# Notebook: a 65-residue minibinder against a Mucilaginibacter membrane-binding protein

The target is a membrane-binding protein from Mucilaginibacter, possibly a single domain of it.

Target sequence: MALLLFSCTKQRSNLKIAMNNAGFSQSGDVVLYHNQPFNGIAYTLYPTGDTARRAEYVNGKQDGWLKWWYPNKQPDQVRWFADGKKQGVHRGWWPGGQQKFEYHFTDDELDGELKEWGANGRMYRFFHYKMGHEEGSEKMWWEDGKVRANYVIINGEKFGLFGQKLCVNGLRKRS

Starting binder: MKKKTPKLLVEFFDSKTGTVDKTITLDADLSPDDKEDLRDFLLLSGVVKDDSGRPYQYINIIRIR

Predicted structure:
Amino acid sequence: MALLLFSCTKQRSNLKIAMNNAGFSQSGDVVLYHNQPFNGIAYTLYPTGDTARRAEYVNGKQDGWLKWWYPNKQPDQVRWFADGKKQGVHRGWWPGGQQKFEYHFTDDELDGELKEWGANGRMYRFFHYKMGHEEGSEKMWWEDGKVRANYVIINGEKFGLFGQKLCVNGLRKRS
Amino acid sequence: MKKKTPKLLVEFFDSKTGTVDKTITLDADLSPDDKEDLRDFLLLSGVVKDDSGRPYQYINIIRIR
Repeated sequence: MALLLFSCTKQRSNLKIAMNNAGFSQSGDVVLYHNQPFNGIAYTLYPTGDTARRAEYVNGKQDGWLKWWYPNKQPDQVRWFADGKKQGVHRGWWPGGQQKFEYHFTDDELDGELKEWGANGRMYRFFHYKMGHEEGSEKMWWEDGKVRANYVIINGEKFGLFGQKLCVNGLRKRS
Repeated sequence: MKKKTPKLLVEFFDSKTGTVDKTITLDADLSPDDKEDLRDFLLLSGVVKDDSGRPYQYINIIRIR
């Protein structure tokens, strides 16, 4: 039992450093702290001392939670990163606490359901993506709740009601 | 034929009051992900500053057209 496992565990740290600290710099897409890839938590504060933004870093890349808050302390958004890439479910809220969006990512690409709501709590977009491309049911609504678009994408081809798109080429003729 | 570009409102919040301090409008058709990336860029770069020359600590983007 002399086997030393170099764990693939990330070098995660609970070190919290304010984002305006002079030790921060950047080399390409890697955040450095005192010239080493940053491991820890970078944050910004409102003058009240309340947190505005909190982001977790491992080896200078976002890894773990990214969280934002409104000045009223309500959650703004919660996002997840692994090795600098968006992964999993990302959520946002309006200042009143109503849901604003729900996005699903795999390796920075939209993948799965995409939902968006207005501040009045009504959903105005429900799309489906497969690795960055629309695939599946695609629905949109006007602010009054009437259907704006209701189509399906199957292998890149659109079927159904497209709504009034600016690029709907036939839109202009028809009279 | 005229094309209608969405209009976005970029709100920069006063860190003391939590209310909107400055706004910028953009005529742009951004994907949902691009809107969030733009918000992060504006925060981290500090290219838009308050009247005291300090970077904003909180920014929001909404569609208004």

Every structure and every change in binding described here was computed by a model judging predicted interfaces; nothing was measured.

## The Lys86 edge and the Trp68 face

Step 1 made three replacements in the binder: methionine in place of Phe13, isoleucine in place of Lys16 and phenylalanine in place of Asp33. Phe13, on the first strand, had no steady contact with the target, and Lys16, in a loop, only grazed the target's Pro47. Asp33, on the helix, formed salt bridges with the target's Arg79 and Lys86 and lay against Lys86 and Phe105. The combination was predicted to be damaging, and the starting design remained the incumbent. The model settled on no reliable arrangement for the new side chains. A likely factor is the loss of Asp33's negative charge beside two basic residues, though the three changes were not separated.

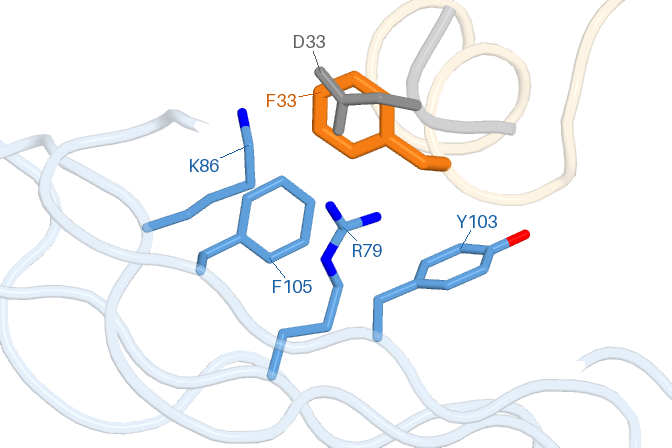
Close-up of phenylalanine in place of Asp33, with the old side chain gray, the new one orange and the target's Arg79, Lys86, Tyr103 and Phe105 blue. Each close-up shows one of several predicted models, with close polar atoms joined by dashes; some don't hold up in repeat predictions, and the text doesn't count them.

Step 2 moved along the same helix, with asparagine in place of Arg39 and phenylalanine in place of Asp40. Arg39 rested on the target's Trp68 and formed a salt bridge with Asp76; Asp40 made only slight contact with Arg53, Leu66 and Trp68. The predicted effect was negative, and the incumbent stayed. No dependable placement emerged for either new residue, so there were no contacts from which to explain the result. Asparagine, being uncharged, could not have kept the salt bridge to Asp76.

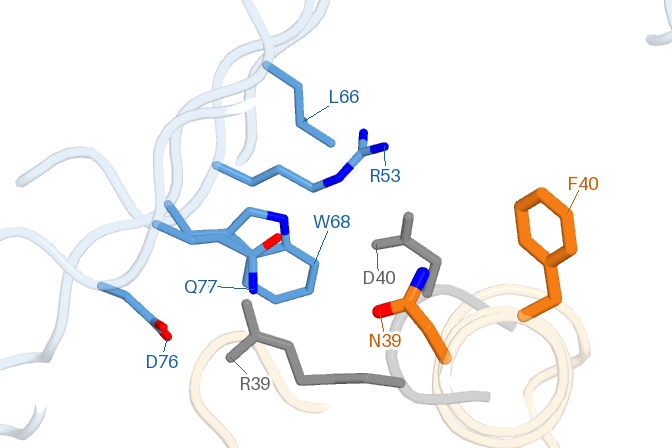
Close-up of asparagine in place of Arg39 and phenylalanine in place of Asp40, laid onto the earlier design's pose, with the target's Arg53, Trp68 and Asp76 among the residues drawn.

## The Phe101 and Tyr103 patch

Step 3 was a single replacement, leucine in place of Glu36 on the helix. Glu36 had hydrogen-bonded to the target's Gln77 and lain against Phe101. The modelled interaction became much stronger, and the leucine variant became the incumbent. Leu36 now touched Arg79, Phe101 and Tyr103, and its backbone hydrogen-bonded to Arg79. Elsewhere, the binder's Asp40 gained a salt bridge with Arg79 and Gln57 a hydrogen bond to the backbone of Leu45, while Asp33 kept its salt bridge with Lys86 but lost the one with Arg79. The likely reason is that a greasy side chain suits the aromatic Phe101 and Tyr103 better than a charged one.

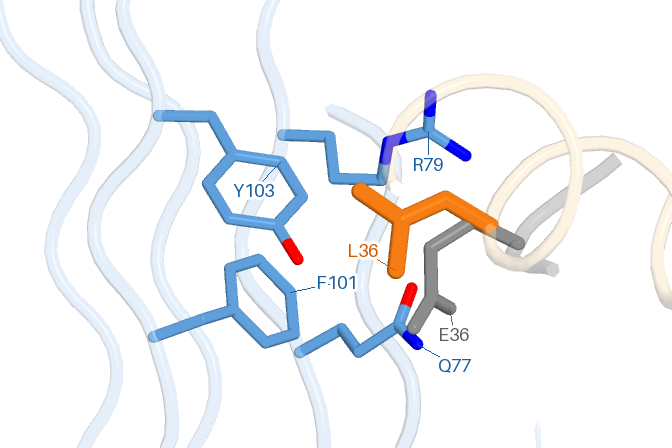
Close-up of leucine in place of Glu36, with the target's Gln77, Arg79, Phe101 and Tyr103.

## The Trp68 face, the helix start and the strand tyrosine

Step 4 paired glutamine in place of Arg39 with phenylalanine in place of Leu44. Arg39 still lay on Trp68 and bridged to Asp76, while Leu44 rested on the target's Met19. Together the replacements were predicted to be damaging, and the incumbent was kept. Gln39 hydrogen-bonded to Gln77 but no longer rested on Trp68, and Phe44 stayed against Met19. The binder's Asp40 lost its salt bridge with Arg79, and its Tyr58 lost contact with Trp68. Those losses probably contributed, but which replacement caused them is unresolved.

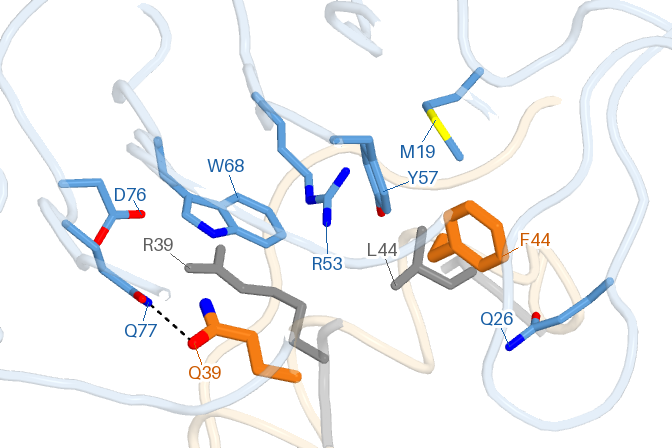
Close-up of glutamine in place of Arg39 and phenylalanine in place of Leu44, with the target's Met19, Trp68, Asp76 and Gln77 among the residues drawn.

Step 5 put tryptophan in place of Pro32, leucine in place of Arg54 and lysine in place of Tyr58. Pro32, at the start of the helix, lay against the target's Tyr103 and Leu114; Arg54, in a loop, had no steady contact; Tyr58, on the third strand, rested on Tyr46 and Trp68. The predicted effect was strongly negative, and the incumbent was unchanged. None of the three could be placed reliably. Lysine brought charge and no aromatic ring to the Tyr46 and Trp68 surface, a plausible part of the penalty, but the trio cannot be untangled.

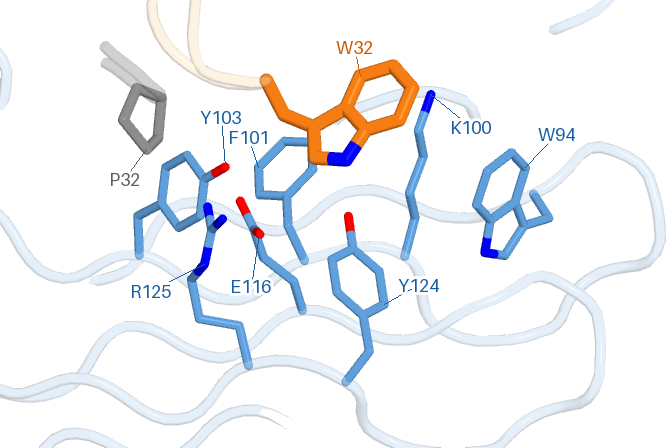
Close-up of tryptophan in place of Pro32, laid onto the earlier design's pose, with the target's Lys100, Phe101, Tyr103 and Glu116 among the residues drawn.

Step 6 combined phenylalanine in place of Asp33 with tryptophan in place of Tyr58. Asp33 held its salt bridge with Lys86 and lay against Phe105 and Leu110; Tyr58 covered Tyr46 and Trp68. This pair, too, was predicted to be damaging, so the incumbent carried on. Phe33 touched Tyr103, Phe105 and Leu110 but gave up the charge pairing with Lys86. Trp58 kept Tyr46 and reached Pro47 and Pro71, yet lost Trp68, and the binder's Gln57 lost its hydrogen bond to the backbone of Leu45. Extra aromatic contact apparently did not make up for these losses.

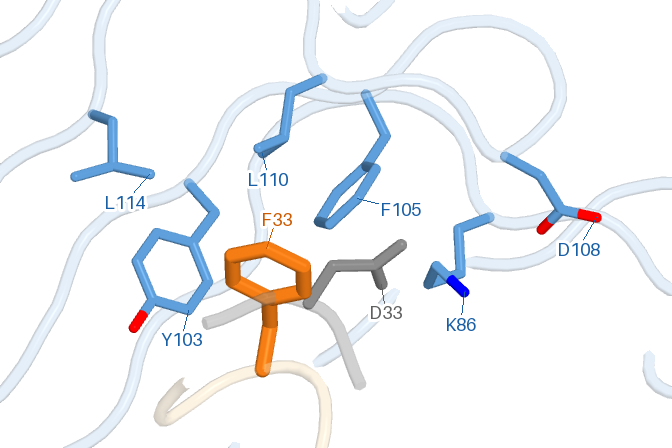
Close-up of phenylalanine in place of Asp33, with the target's Lys86, Tyr103, Phe105 and Leu110 among the residues drawn.

Step 7 revisited both positions, with valine in place of Asp33 and methionine in place of Tyr58. The old contacts were those of step 6: Asp33 with Lys86, Phe105 and Leu110, and Tyr58 with Tyr46 and Trp68. The modelled interaction became far weaker, and the incumbent held. Neither newcomer had a trustworthy position. Valine removed the charge facing Lys86 and methionine removed the aromatic ring, so either loss, or both, may have mattered.

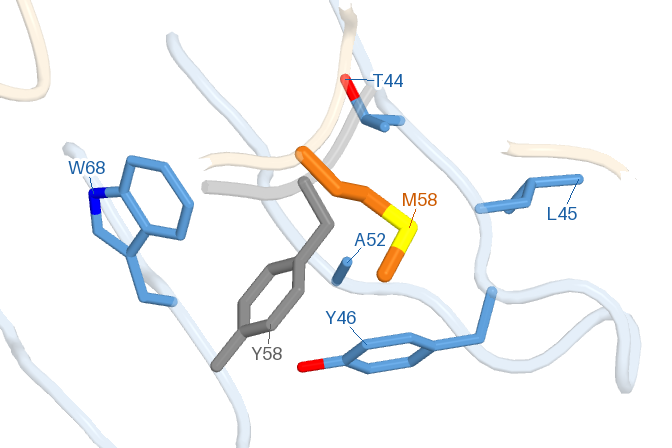
Close-up of methionine in place of Tyr58, with the target's Tyr46 and Trp68 among the residues drawn.

Step 8 introduced tyrosine in place of Asp37 and threonine in place of Ile59. Asp37, on the helix, formed salt bridges with both Arg79 and Lys86 of the target; Ile59, on the third strand, only brushed Trp68. The pair was predicted to be highly damaging, and the incumbent remained. The model gave no firm arrangement for either residue. Losing a negative charge between two basic partners is the likelier cause, though Ile59 was not tested separately.

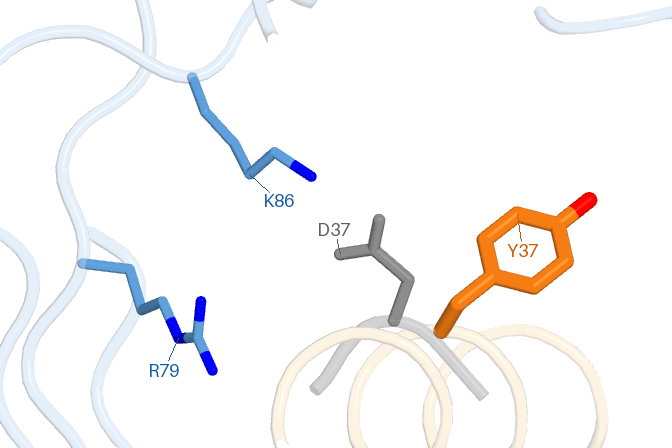
Close-up of tyrosine in place of Asp37, with the target's Arg79 and Lys86.

Step 9 tested one change, tyrosine in place of Arg39, which had been resting on Trp68 and bridging to Asp76. It was predicted to be damaging, and the incumbent was retained. Tyr39 lay against Trp68 and Gln77 and hydrogen-bonded to Asp76, so its own contacts looked respectable. The whole binder shifted, however. Lys35 gained a salt bridge with Glu116, Leu36 touched Phe105 and Leu44 touched Arg53, while Asp37 lost its bridge to Arg79, Asp40 lost its bridge to Arg53, and Leu43 lost contact with Arg53. The cost probably lay in those broken charge pairs.

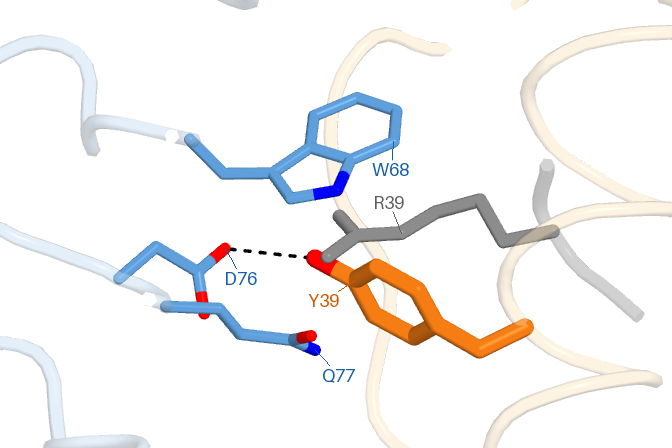
Close-up of tyrosine in place of Arg39, with the target's Trp68, Asp76 and Gln77.

Step 10 set isoleucine in place of Arg39 and glutamic acid in place of Tyr58. Arg39 still had Trp68 and Asp76 as partners, and Tyr58 had Tyr46 and Trp68. The predicted effect was severely negative, leaving the incumbent in place. No reliable contacts could be read for the new pair. Isoleucine cannot form a salt bridge or a side-chain hydrogen bond, and glutamic acid put a charge where an aromatic ring had been; both may have counted.

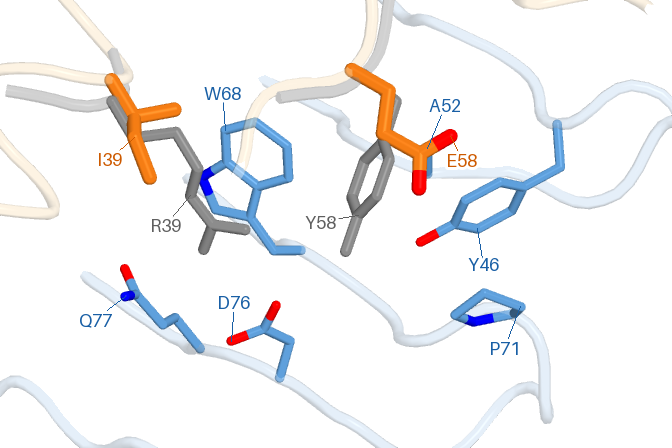
Close-up of isoleucine in place of Arg39 and glutamic acid in place of Tyr58, laid onto the earlier design's pose, with the target's Tyr46, Trp68 and Asp76 among the residues drawn.

## The Phe105 border and the Met19 contact

Step 11 exchanged residues for close relatives: glutamic acid in place of Asp33 and isoleucine in place of Leu44. Asp33 bridged to Lys86 and touched Phe105 and Leu110; Leu44 lay on Met19. The combination was predicted to be advantageous and became the incumbent. Glu33 kept Phe105 and Leu110, although its salt bridge with Lys86 was absent from this model. Ile44 kept Met19 and added Arg53. That added contact may have helped, but the two replacements' shares are unknown.

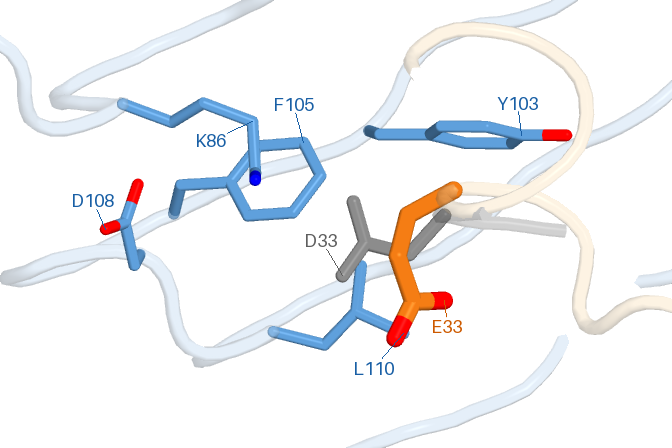
Close-up of glutamic acid in place of Asp33, with the target's Lys86, Phe105 and Leu110 among the residues drawn.

Step 12 combined tyrosine in place of Arg39, glutamic acid in place of Asp40 and asparagine in place of Tyr58. Arg39 had Trp68 and Asp76; Asp40 bridged to Arg53 and Arg79 and hydrogen-bonded to Trp68; Tyr58 rested on Tyr46 and Trp68. The trio was predicted to be strongly damaging, and the incumbent stood. None of the new side chains settled convincingly. Asparagine's lack of an aromatic ring is one possible contributor among three changes.

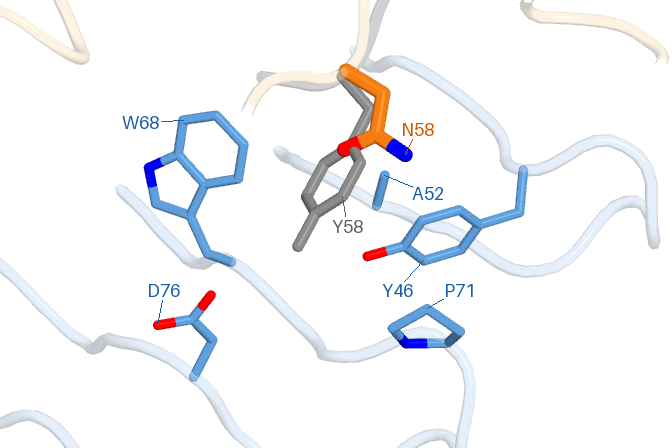
Close-up of asparagine in place of Tyr58, laid onto the earlier design's pose, with the target's Tyr46, Trp68, Pro71 and Asp76 among the residues drawn.

Step 13 placed valine in place of Glu33 and methionine in place of Leu36. Glu33 touched Phe105 and Leu110, and Leu36 touched Arg79, Phe101 and Tyr103. The modelled interaction weakened, and the incumbent was kept. Met36 reproduced all of leucine's contacts, whereas Val33 held Phe105 but lost Leu110. Valine offers neither the charge nor the length of glutamic acid, which may explain the decline.

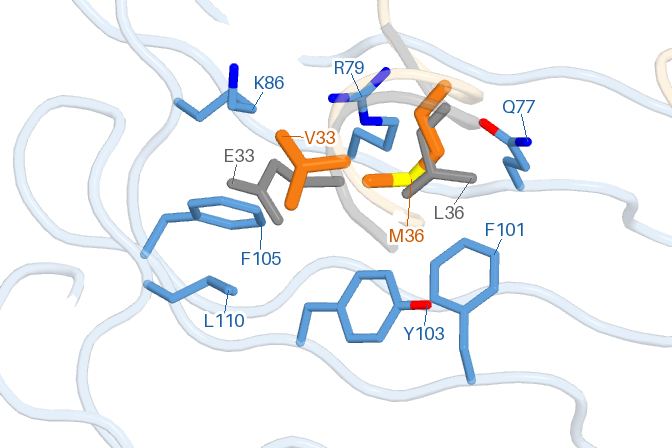
Close-up of valine in place of Glu33 and methionine in place of Leu36, with the target's Phe101, Tyr103, Phe105 and Leu110 among the residues drawn.

## The helix start and the third strand

Step 14 brought isoleucine in place of Pro32, glutamine in place of Arg39 and valine in place of Gln57. Pro32 lay against Tyr103; Arg39 had Trp68 and Asp76; Gln57, on the third strand, touched Thr44 and hydrogen-bonded to it through its backbone. Together they were predicted to be advantageous, and this variant became the incumbent. Ile32 reached Lys100, Phe101, Tyr103 and Glu116. Gln39 stayed on Trp68 and hydrogen-bonded to Gln77, and Val57 kept its backbone bond while adding Leu45. Phe13 now touched Pro71, Glu33 bridged to Lys86 and Asp40 hydrogen-bonded to Gln62, against the loss of Glu33's contact with Leu110, Leu36's with Tyr103 and Asp40's bridge to Arg79. The wider nonpolar contact at position 32 is a likely contributor, not an isolated cause.

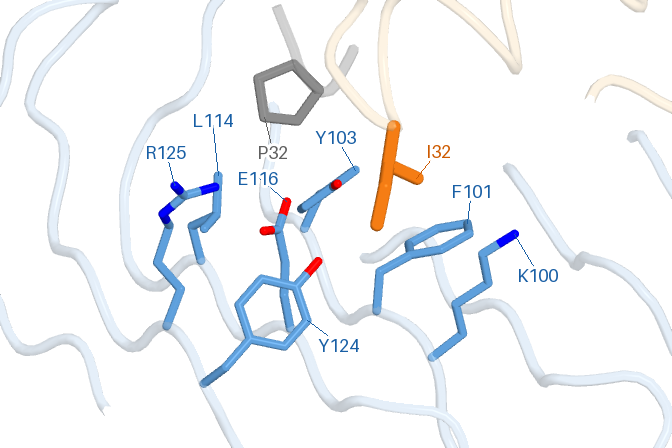
Close-up of isoleucine in place of Pro32, with the target's Lys100, Phe101, Tyr103 and Glu116 among the residues drawn.

Step 15 tried glutamic acid in place of Asp37 and threonine in place of Gln39. Asp37 bridged to Arg79 and Lys86; Gln39 lay on Trp68 and hydrogen-bonded to Gln77. The pair was predicted to be heavily damaging, and the incumbent stayed. Glu37 kept only Lys86, and Thr39 kept Trp68 but not Gln77. Glu33 gained a bridge to Arg79, while Phe13 lost Pro71, Asp40 lost Gln62 and Leu43 lost Arg53. The shorter threonine probably could not replace glutamine's polar contact, but the shares remain unclear.

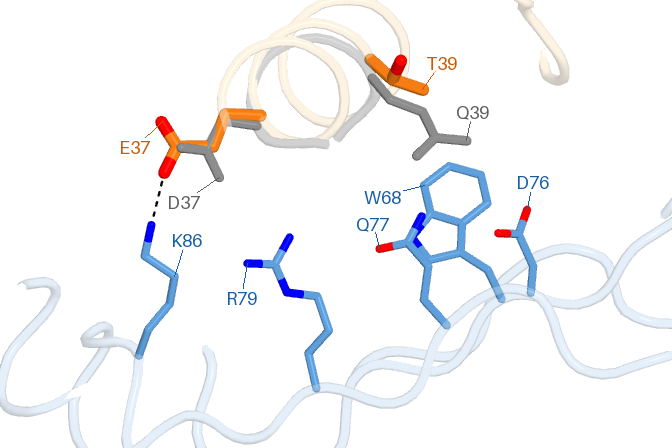
Close-up of glutamic acid in place of Asp37 and threonine in place of Gln39, with the target's Trp68, Gln77, Arg79 and Lys86 among the residues drawn.

## The loop, the strand tyrosine and the helix centre

Step 16 replaced one loop residue, with glycine in place of Ser15, which had only grazed Pro47. It was predicted to be tolerated, with no meaningful change, and the incumbent was not updated. Gly15 made faint contact with Leu45, Tyr46 and Pro47, while Ile44 lost Met19. So small a side chain at the margin probably had little to contribute either way.

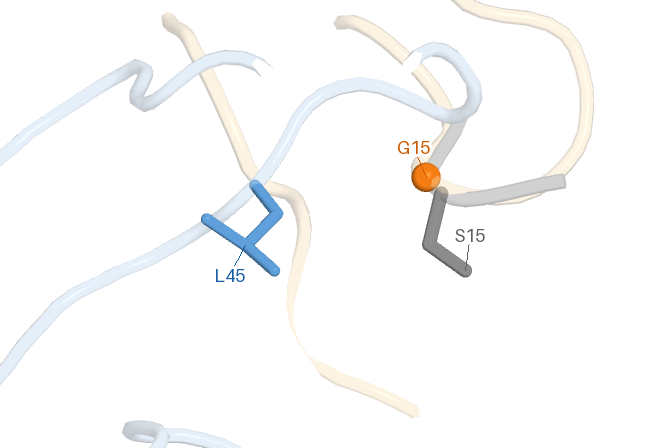
Close-up of glycine in place of Ser15, with the target's Leu45.

Step 17 joined glutamic acid in place of Asp37, aspartic acid in place of Ser45 and phenylalanine in place of Tyr58. Asp37 bridged to Arg79 and Lys86, and Ser45 just touched Gln26. Tyr58 lay against Tyr46, Trp68, Tyr70 and Pro71 and hydrogen-bonded to Asp76. The predicted effect was sharply negative, and the incumbent remained. No dependable pose was found for the three. Phenylalanine keeps the ring but lacks the hydroxyl, so losing the bond to Asp76 may have been part of the cost.

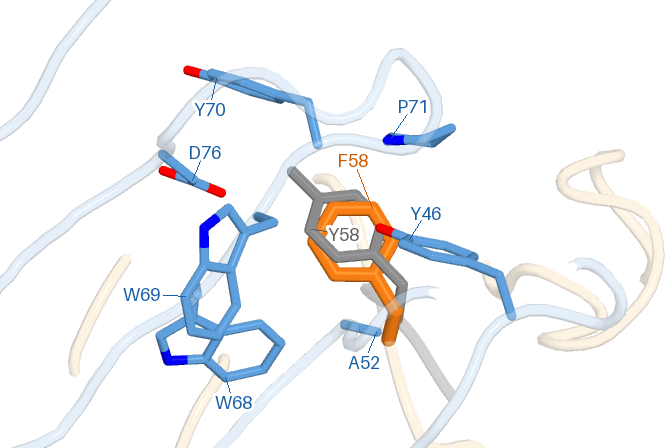
Close-up of phenylalanine in place of Tyr58, laid onto the earlier design's pose, with the target's Tyr46, Trp68, Tyr70 and Asp76 among the residues drawn.

Step 18 put isoleucine in place of Leu36, which touched Arg79 and Phe101. The predicted binding was essentially level, and the incumbent was kept. Ile36 held both contacts and added Gln77; Glu33 gained Tyr103, and Ile44 lost Met19. The two side chains are similar in size and equally nonpolar, which fits the even result.

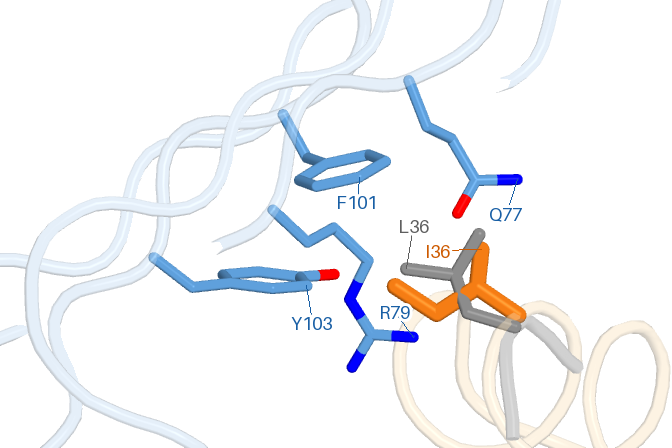
Close-up of isoleucine in place of Leu36, with the target's Gln77, Arg79, Phe101 and Tyr103.

The best design overall was the one from step 14, predicted to bind far better than the starting design. It carried Ile32, Glu33, Leu36, Gln39, Ile44 and Val57.

Best design: MKKKTPKLLVEFFDSKTGTVDKTITLDADLSIEDKLDLQDFLLISGVVKDDSGRPYVYINIIRIR

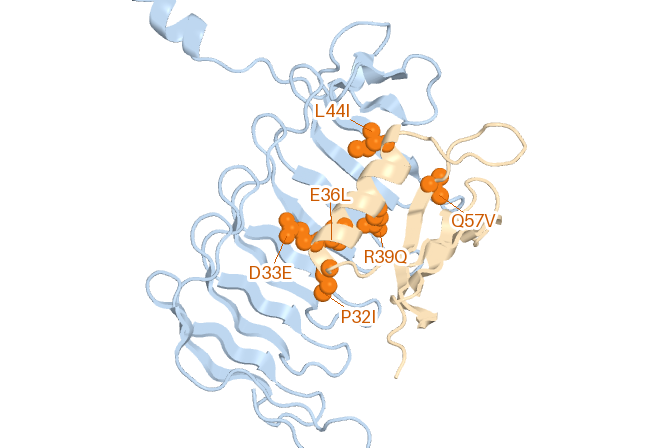
The whole complex, with the target pale blue, the binder pale orange and the side chains that differ from the start shown as orange spheres.

## What this target wants from a binder

The predictions favor a helix with a nonpolar centre flanked by acids. The clearest lesson is at position 36, where leucine in place of glutamic acid gave a large predicted gain by itself and isoleucine did equally well: a branched, nonpolar side chain suits the target's Phe101 and Arg79. At position 32, isoleucine was part of a favorable combination and tryptophan part of a poor one.

Acids are favored at 33, 37 and 40, near the target's Lys86, Arg79 and Arg53. Every variant that put a nonpolar residue at 33 was predicted to be worse, though always alongside other changes. Aspartic acid is the safer choice at 37 and 40, since glutamic acid appeared there only in losing combinations.

Position 39 should cover Trp68 and offer a polar group. Glutamine did both in the best design, but it also appeared in a losing pair, so its value seems to depend on its surroundings. Tyrosine there was unfavorable even alone.

Tyr58 is best left as it is. Six different replacements all appeared in losing combinations, which suggests that both its ring, against Tyr46 and Trp68, and its hydroxyl, near Asp76, are useful. Val57 and Ile44 belonged to improved designs without being tested alone, and Leu43, on Arg53 and Trp68, was never varied. The main things to avoid are removing the acids that face the basic residues and placing a charge on the Tyr46 and Trp68 surface.